# Sequence changes in a minibinder against 2-oxo-4-hydroxy-4-carboxy-5-ureidoimidazoline decarboxylase

The target was 2-oxo-4-hydroxy-4-carboxy-5-ureidoimidazoline decarboxylase from Bacillales.

Target sequence: MISDLNSINELNKVEFIEKLGWVYEHSPWIAERSWEYKPFISLEDLKQKMEVVVQNASLSEQLQLIKSHPDLAARIDMAEASVKEQSAAGLNSLSPDEYEEFHALNNQYKEKFGFPFIFAVRGSDKAVIKAEMKRRIGLDQANELKEAIKQIHLIASHRLSDFIN

Starting binder sequence: QSSSSSSIADLIDMFQTPIPGLVYMQKVMPDPEIREKLRRIAERLKRWRDNTDNPNAIKYYNKYIAEIEAVL

The two are predicted to dock like this:
């Protein structure tokens, strides 16, 4: 486990990719390019330098990064099945109307933008997820690309914070 | 009790960060405690898979189970 910033700064390129290549979903090239920005002066500096790598990447690379994420409908279905199994009364499961609405929003989003809806869900709930889907469906292509990448940065930030002191 | 910790958003988060991190760490630096935690997670995912008829859920449970078992 990578435990602190000093150990990260001492990694060679191969070791750096091995330890941090997972931070962006299926996109180890971000860690590979980020290694060139050593030394990192803080965890926040590491986060920001990885963000810069993504921001400077081609549109094709950014779309491939976005498309590497699982579909929301599948994540909702998987999470709902787990909630139903854990709750005798199904209190945290989706109602039939909520379930149908999430799937309709997901389909509408994918038809408009051509990529999966990405949301850093930590600390949110089903109402927040739905509100964000509705808000973001209203954006144009360029602004939604920016928003999707912002969410990917938030997921990466949570991953770095959980595994680096 | 566990219902609030098992909300839809909490479970989606589990697959966004904690589980991918454990799988990746076990792959690059095997650790008996991480291996046991992952084994218990895989067993729980199998239980959830076996209790649903939803084909999307089954597909993704099988995906994550396979990823975990590949590093055990």
């Amino acid at each position: 486990m990578i435990s602190d910033l000093n150990s990260i700064n001492e990694l060679n390129k191969v070791e750096f990719i091995e330890k941090l290549g997972w931070v962006y979903e299926h996109s180890p090239w971000i860690a590979e390019r980020s290694w060139e920005y050593k030394p990192f002066i803080s965890l926040e500096d590491l986060k920001q330098k990885m963000e810069v790598v993504v921001q400077n990447a081609s549109l094709s690379e950014q779309l491939q990064l976005i498309k590497s994420h699982p579909d929301l409908a599948a994540r909702i279905d998987m999470a709902e099945a787990s909630v139903k199994e854990q709750s005798a009364a199904g209190l945290n499961s989706l109602s039939p109307d909520e379930y149908e609405e999430f799937h309709a929003l997901n389909n509408q989003y994918k038809e408009k933008f051509g990529f999966p809806f990405i949301f850093a869900v930590r600390g949110s709930d089903k109402a927040v997820i739905k509100a964000e889907m509705k808000r973001r469906i209203g954006l144009d292509q360029a602004n939604e690309l920016k928003e999707a990448i912002k969410q990917i940065h938030l997921i990466a930030s949570h991953r770095l914070s959980d595994f680096i002191n | 009790q566990s219902s609030s910790s098992s909300s839809i958003a909490d479970l989606i988060d589990m697959f966004q960060t904690p589980i991918p991190g454990l799988v990746y760490m076990q792959k690059v630096m095997p650790d008996p405690e991480i291996r046991e935690k992952l084994r218990r997670i895989a067993e729980r995912l199998k239980r959830w898979r076996d209790n649903t008829d939803n084909p999307n859920a089954i597909k993704y449970y099988n995906k994550y189970i396979a990823e975990i078992e590949a590093v055990l």

Every structure and every verdict on binding came from prediction rather than measurement.

## Contacts across the binder's helices

The first mutant combined D13S in helix 1 with Y64S in helix 3, and came out far behind the starting sequence in the prediction. Binder D13 had formed a salt bridge with target R122, and binder Y64 had rested against target M78. Serine supplies neither a charge nor a broad hydrophobic surface, so either change could have been responsible. The mutant could not be placed reliably on the target, and the starting design remained the parent sequence.

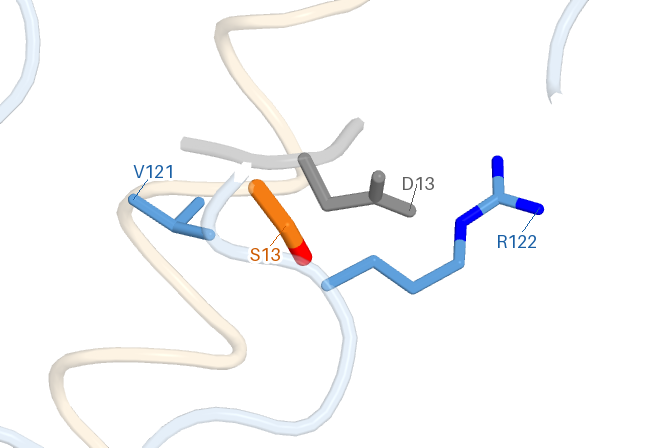
D13S beside target V121 and R122, with the old side chain in gray, the new one in orange and target residues in blue. These views use one predicted model apiece and draw its polar contacts as dashes; the text counts only contacts that most of the models share.

With I8R in helix 1 and W48M in helix 2, the modelled interaction became much weaker. Binder I8 had touched target A79, while binder W48 had lain along target S82, E85 and Q86 and hydrogen-bonded to E85. Arginine brings a charge to a nonpolar contact, and methionine lacks tryptophan's ring and hydrogen-bond donor. No dependable complex emerged, and the two effects could not be separated.

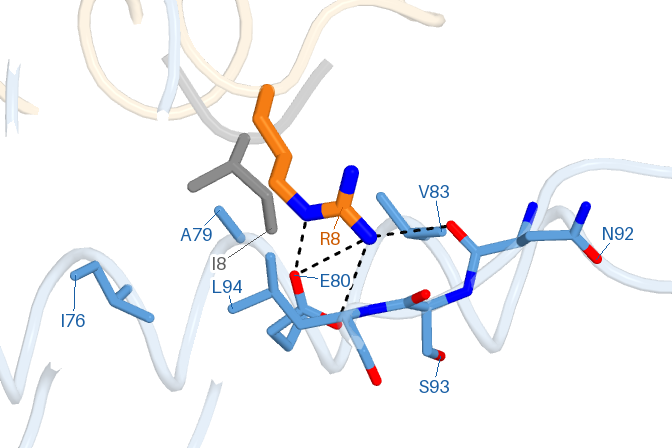
I8R near target I76, A79, E80 and L94.

Pairing S3A in the N-terminal loop with Q16R in helix 1 put the design far behind in the prediction. Binder S3 had made no consistent contact, whereas binder Q16 had hydrogen-bonded to the backbone of target F119 and V121 and leaned on I155. A longer, charged arginine might not fit that site, making Q16R the likelier cause. It was not tested alone, however, and the mutant's position on the target was uncertain.

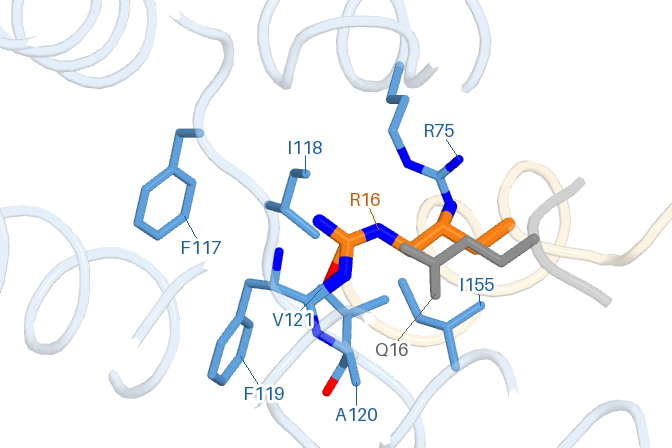
Q16R among target R75, F119, V121 and I155.

M25Q in helix 1, together with W48K in helix 2, greatly weakened the modelled interaction. Binder M25 had made a hydrophobic contact with target F163, for which polar glutamine is less suited. Lysine at binder position 48 could in principle pair with target E85, but cannot reproduce tryptophan's flat surface. The prediction gave no trustworthy arrangement in which to check either idea, and the parent sequence was kept.

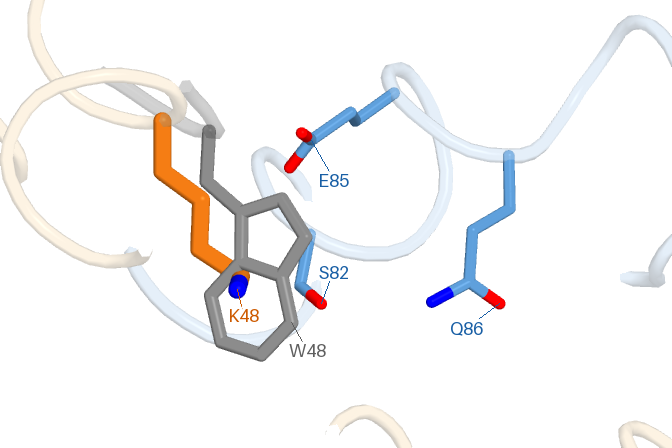
W48K alongside target S82, E85 and Q86.

## Along the face of helix 1

The single change P20L came out behind in the prediction. Leucine still met target W22, as proline had, and binder V28 gained a contact with target K19. However, binder T17 lost target D162, and binder Y24 lost both its packing and its backbone hydrogen bond with target E18. Although leucine usually suits a helix better, proline's compact shape or its effect on the backbone may have positioned these neighbours more favorably.

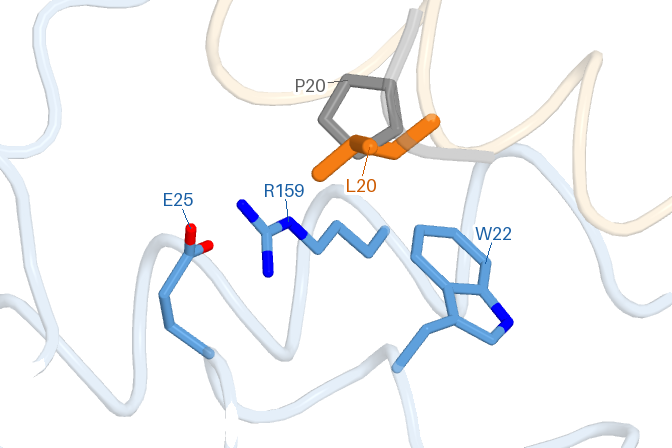
P20L with target W22, E25 and R159.

A9V and T17V, both in helix 1, made the modelled interaction stronger. Binder A9 had reached only target D125, while V9 also reached V121 and S124. Binder V17 kept threonine's contacts with target R159 and D162 and added H158. Elsewhere, binder W48 lost its contact with target Q86. Valine adds bulk at position 9 and exchanges a hydroxyl for a methyl at position 17, so fuller nonpolar packing was a plausible explanation, though neither change could be credited alone. Both were carried into the new parent sequence.

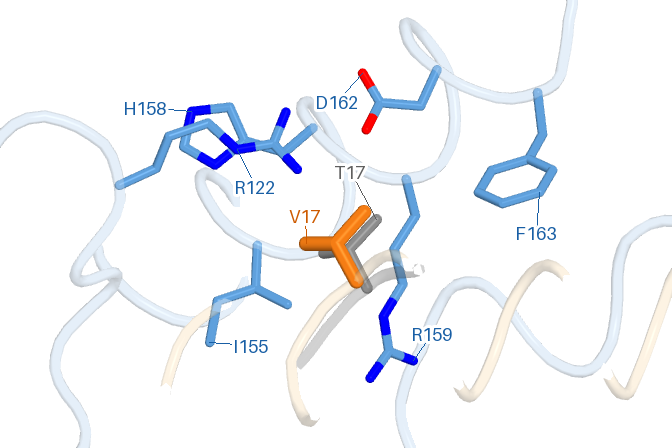
T17V facing target R122, H158, R159 and D162.

Adding Y24Q, farther along helix 1, brought the design out ahead in the prediction. The tyrosine had lain against target E18, K19 and W22 and hydrogen-bonded to the backbone of I17 and E18. Glutamine retained the W22 contact and the E18 backbone bond, gave up the others, and picked up target I2. A slimmer, flexible polar side chain may have fitted this patch more comfortably than a rigid ring. Y24Q joined A9V and T17V in the parent sequence.

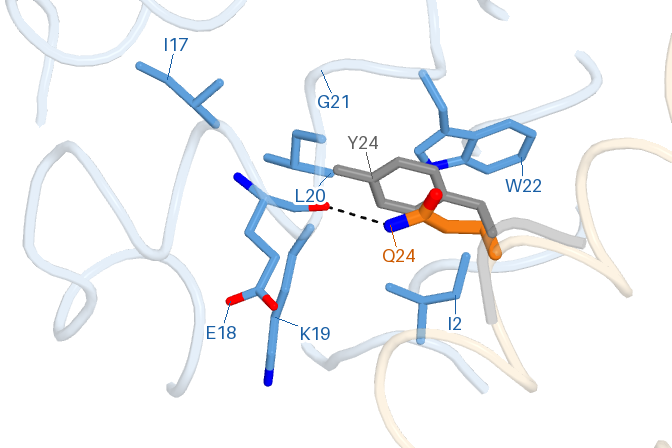
Y24Q beside target I2, I17, E18, K19 and W22.

## Around target M78, R75 and R159

Y64W, in helix 3, left the modelled interaction far weaker than that of the updated parent sequence. Tryptophan touched target M78 just as tyrosine had, but contacts disappeared along helix 1: binder I8 with target I76, binder V17 with target D162, and binder P20 with target R159. The larger ring found no new partner and may have shifted the way the whole binder sat.

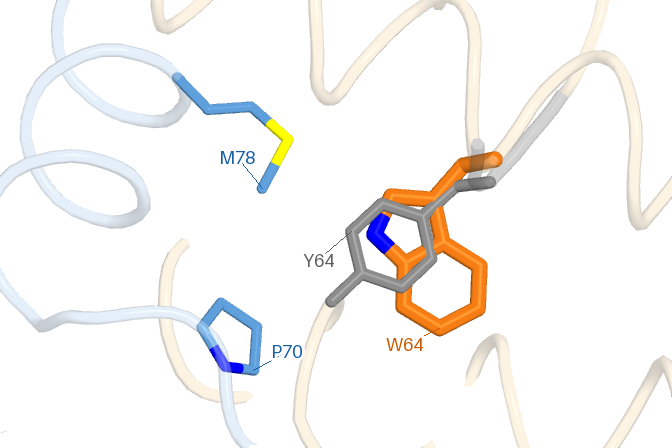
Y64W next to target P70 and M78.

The helix 1 mutant I12Y fell behind in the prediction. Tyrosine preserved isoleucine's contacts with target R75 and V121 and extended to L72, while binder Y64 gained a hydrogen bond to target R75. Against this, binder Q24 parted from target I2 and binder N56 from target A74. Making room for the ring may have cost more elsewhere than it gained locally, although the contacts alone did not settle this.

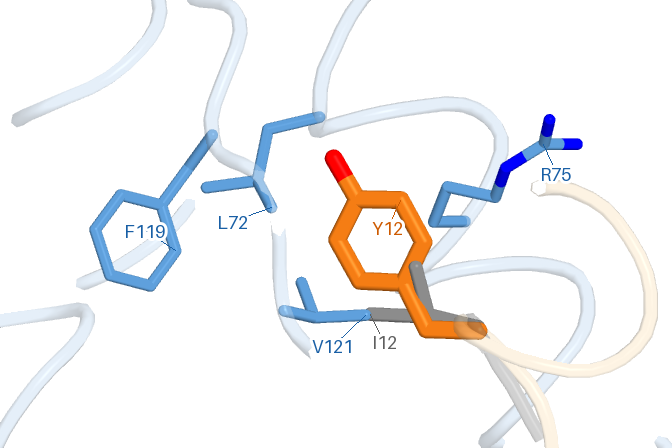
I12Y among target L72, R75, F119 and V121.

A much weaker modelled interaction followed from Q16F in helix 1. Phenylalanine lay against target P70 and R75 instead of I155, and could not make glutamine's hydrogen bonds to the backbone of target F119 and V121. The bond from the binder's own backbone to target R159 survived. Binder I8 and Q24 found new contacts, but V9, P20 and Q24 also lost some. The likely cost was placing a nonpolar ring beside target backbone groups that needed a polar partner.

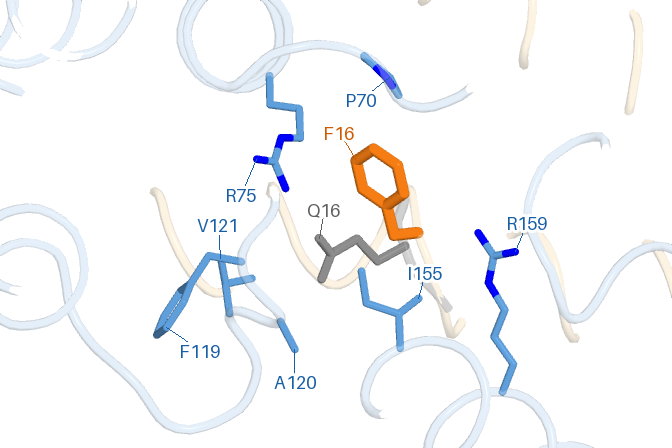
Q16F with target P70, R75, F119, V121 and I155.

G21V, also in helix 1, finished far behind the parent sequence in the prediction. The glycine had only grazed target I2, W22 and F163, and the valine mutant yielded no reliable binding geometry. Having no side chain may have let the helix approach closely here, leaving little room for a branched residue. A position with little contact was therefore not necessarily free to vary.

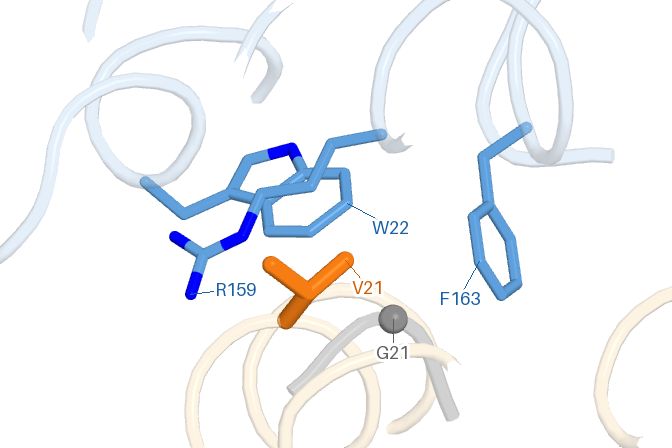
G21V, overlaid on the parent sequence's pose, near target W22, R159 and F163.

With Q16E, the modelled interaction got weaker. Glutamate kept the contact with target I155 and the backbone bond to R159, and formed a salt bridge with target R75, but the hydrogen bonds to F119 and V121 were gone. Binder S7 gained target N92, while binder V17 and P20 lost target R122 and R159, respectively. Glutamate has nearly glutamine's shape but lacks its amide donor, which may explain why the setback was smaller than with phenylalanine and why the salt bridge did not make up for it.

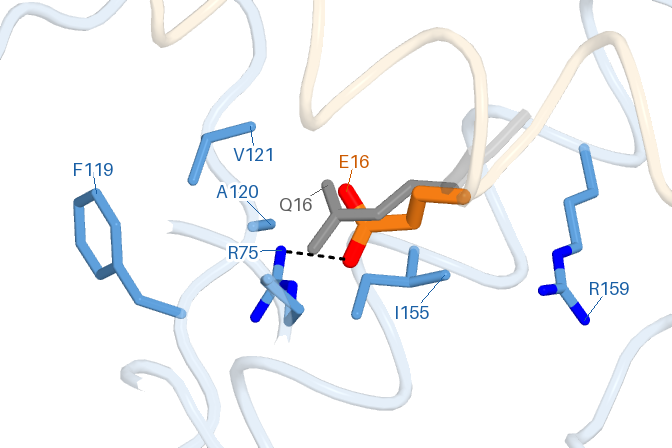
Q16E beside target R75, F119, V121 and I155.

Q16W trailed the parent sequence by a wide margin in the prediction. Tryptophan contacted target H69, R75 and I155, and the backbone bond to R159 remained, but its ring NH did not replace glutamine's bonds to F119 and V121. Binder I8 traded target I76 for E80, and binder P20 and Q24 lost target R159 and I2, respectively. Taken together, the substitutions at position 16 suggested that both the size and the hydrogen-bonding pattern of glutamine mattered.

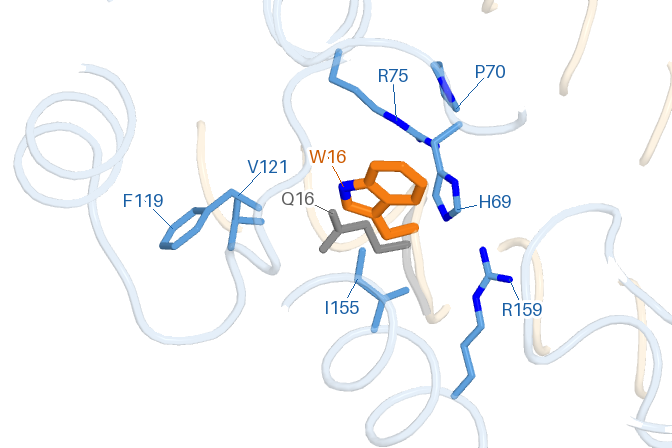
Q16W among target H69, R75, F119, V121 and I155.

## The patches at target W22 and H158

The mutant carrying Q24V in helix 1 and A57R in helix 3 came out far behind in the prediction. Valine's side chain cannot supply the hydrogen bond that binder Q24 had made to the backbone of target E18. Binder A57 had sat against target D77 and M78, where arginine might be too large despite complementing the aspartate's charge. With no credible model of the complex, either change remained a possible cause.

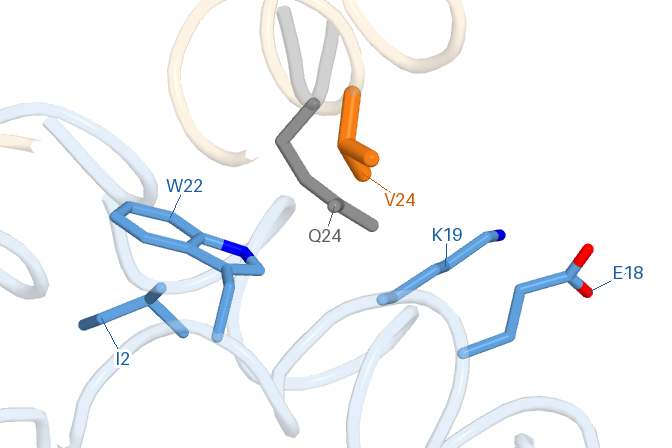
Q24V near target I2, E18, K19 and W22.

Combining S6G in the N-terminal loop with Q24P in helix 1 sharply weakened the modelled interaction. Glycine removed the hydroxyl of binder S6, a residue that had hydrogen-bonded to target Q86. Proline removed the amide facing target E18 and may also have distorted the helix one turn beyond binder P20. The binder's placement was unresolved, and the loss could not be assigned to one change.

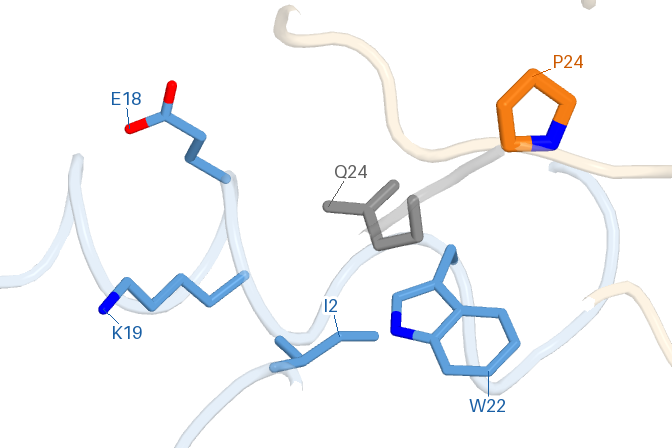
Q24P, superimposed on the parent sequence's pose, with target I2, E18, K19 and W22.

Q24Y, a return to the starting residue, was paired with N56E in helix 3, and the mutant fell far behind in the prediction. The tyrosine touched target E18 and W22 but lacked glutamine's I2 contact and backbone hydrogen bond. Binder N56 had rested on target A74, whereas E56 only skimmed target D77, whose like charge may have repelled it. Contact with target I76 passed from binder I8 to I12, and binder M25 and V28 lost target I2 and K19, respectively. The result agreed with the earlier advantage of glutamine over tyrosine, but the share due to N56E was unknown.

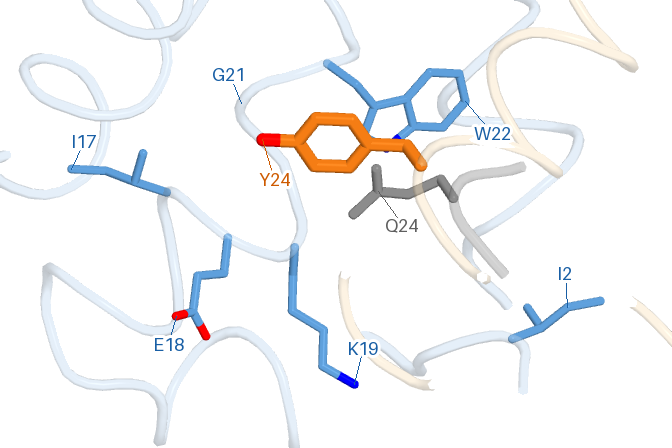
Q24Y alongside target I2, E18, K19 and W22.

V17N, in helix 1, made the modelled interaction much weaker. In the parent sequence, valine lay against target R122, H158, R159 and D162, and asparagine kept only R122. Binder I8 gained target E80, while binder Q24 lost target I2. Although the target residues around position 17 are polar or charged, their carbon-rich portions appeared to favor a compact nonpolar partner. This was consistent with the gain seen when T17V accompanied A9V.

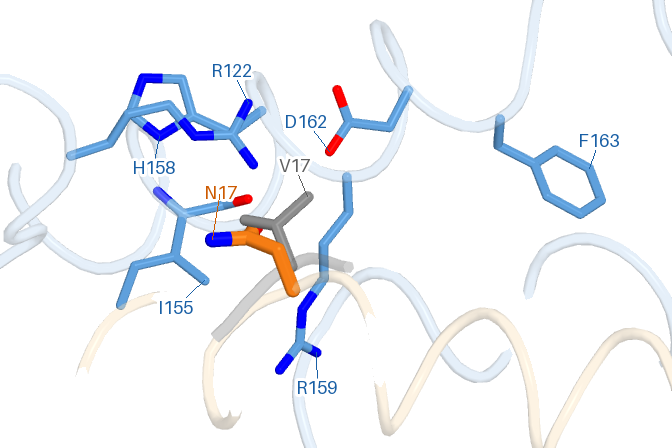
V17N facing target R122, H158, R159 and D162.

## The interface as a whole

The best design carried A9V, T17V and Y24Q. It came out far ahead of the starting sequence in the prediction, and its interface was modelled with confidence.

Final binder sequence: QSSSSSSIVDLIDMFQVPIPGLVQMQKVMPDPEIREKLRRIAERLKRWRDNTDNPNAIKYYNKYIAEIEAVL

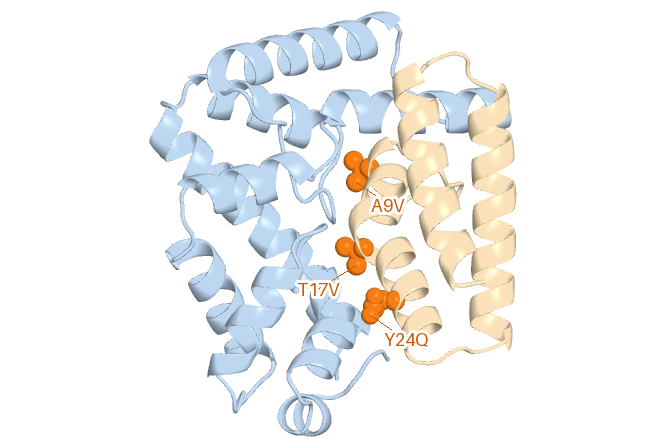
The whole final complex, with the target in pale blue, the binder in pale orange and side chains that differ from the start as orange spheres.

The predictions favored an interface carried largely by binder helix 1. The clearest preference was for glutamine at position 16, hydrogen-bonded to the backbone of target F119 and V121. Around it, they favored compact branched side chains: isoleucine at 12 against target R75 and V121, valine at 17 against target H158 and R159, and valine at 9, though that was never tested alone. Toward target W22, they preferred proline at 20, glycine at 21 and glutamine at 24. In helix 3, tyrosine at 64 suited the target M78 patch better than tryptophan.

Other features were supported only by their contacts and by paired changes. These were nonpolar residues at binder positions 8 and 25, a small residue at 57, the salt bridge from binder D13 to target R122, and binder W48 against target S82 and E85. The predictions disfavored larger rings at 12, 16 or 64, a charge in place of the amide at 16, a polar amide at 17 and added bulk at 20 or 21, even where a change created new contacts.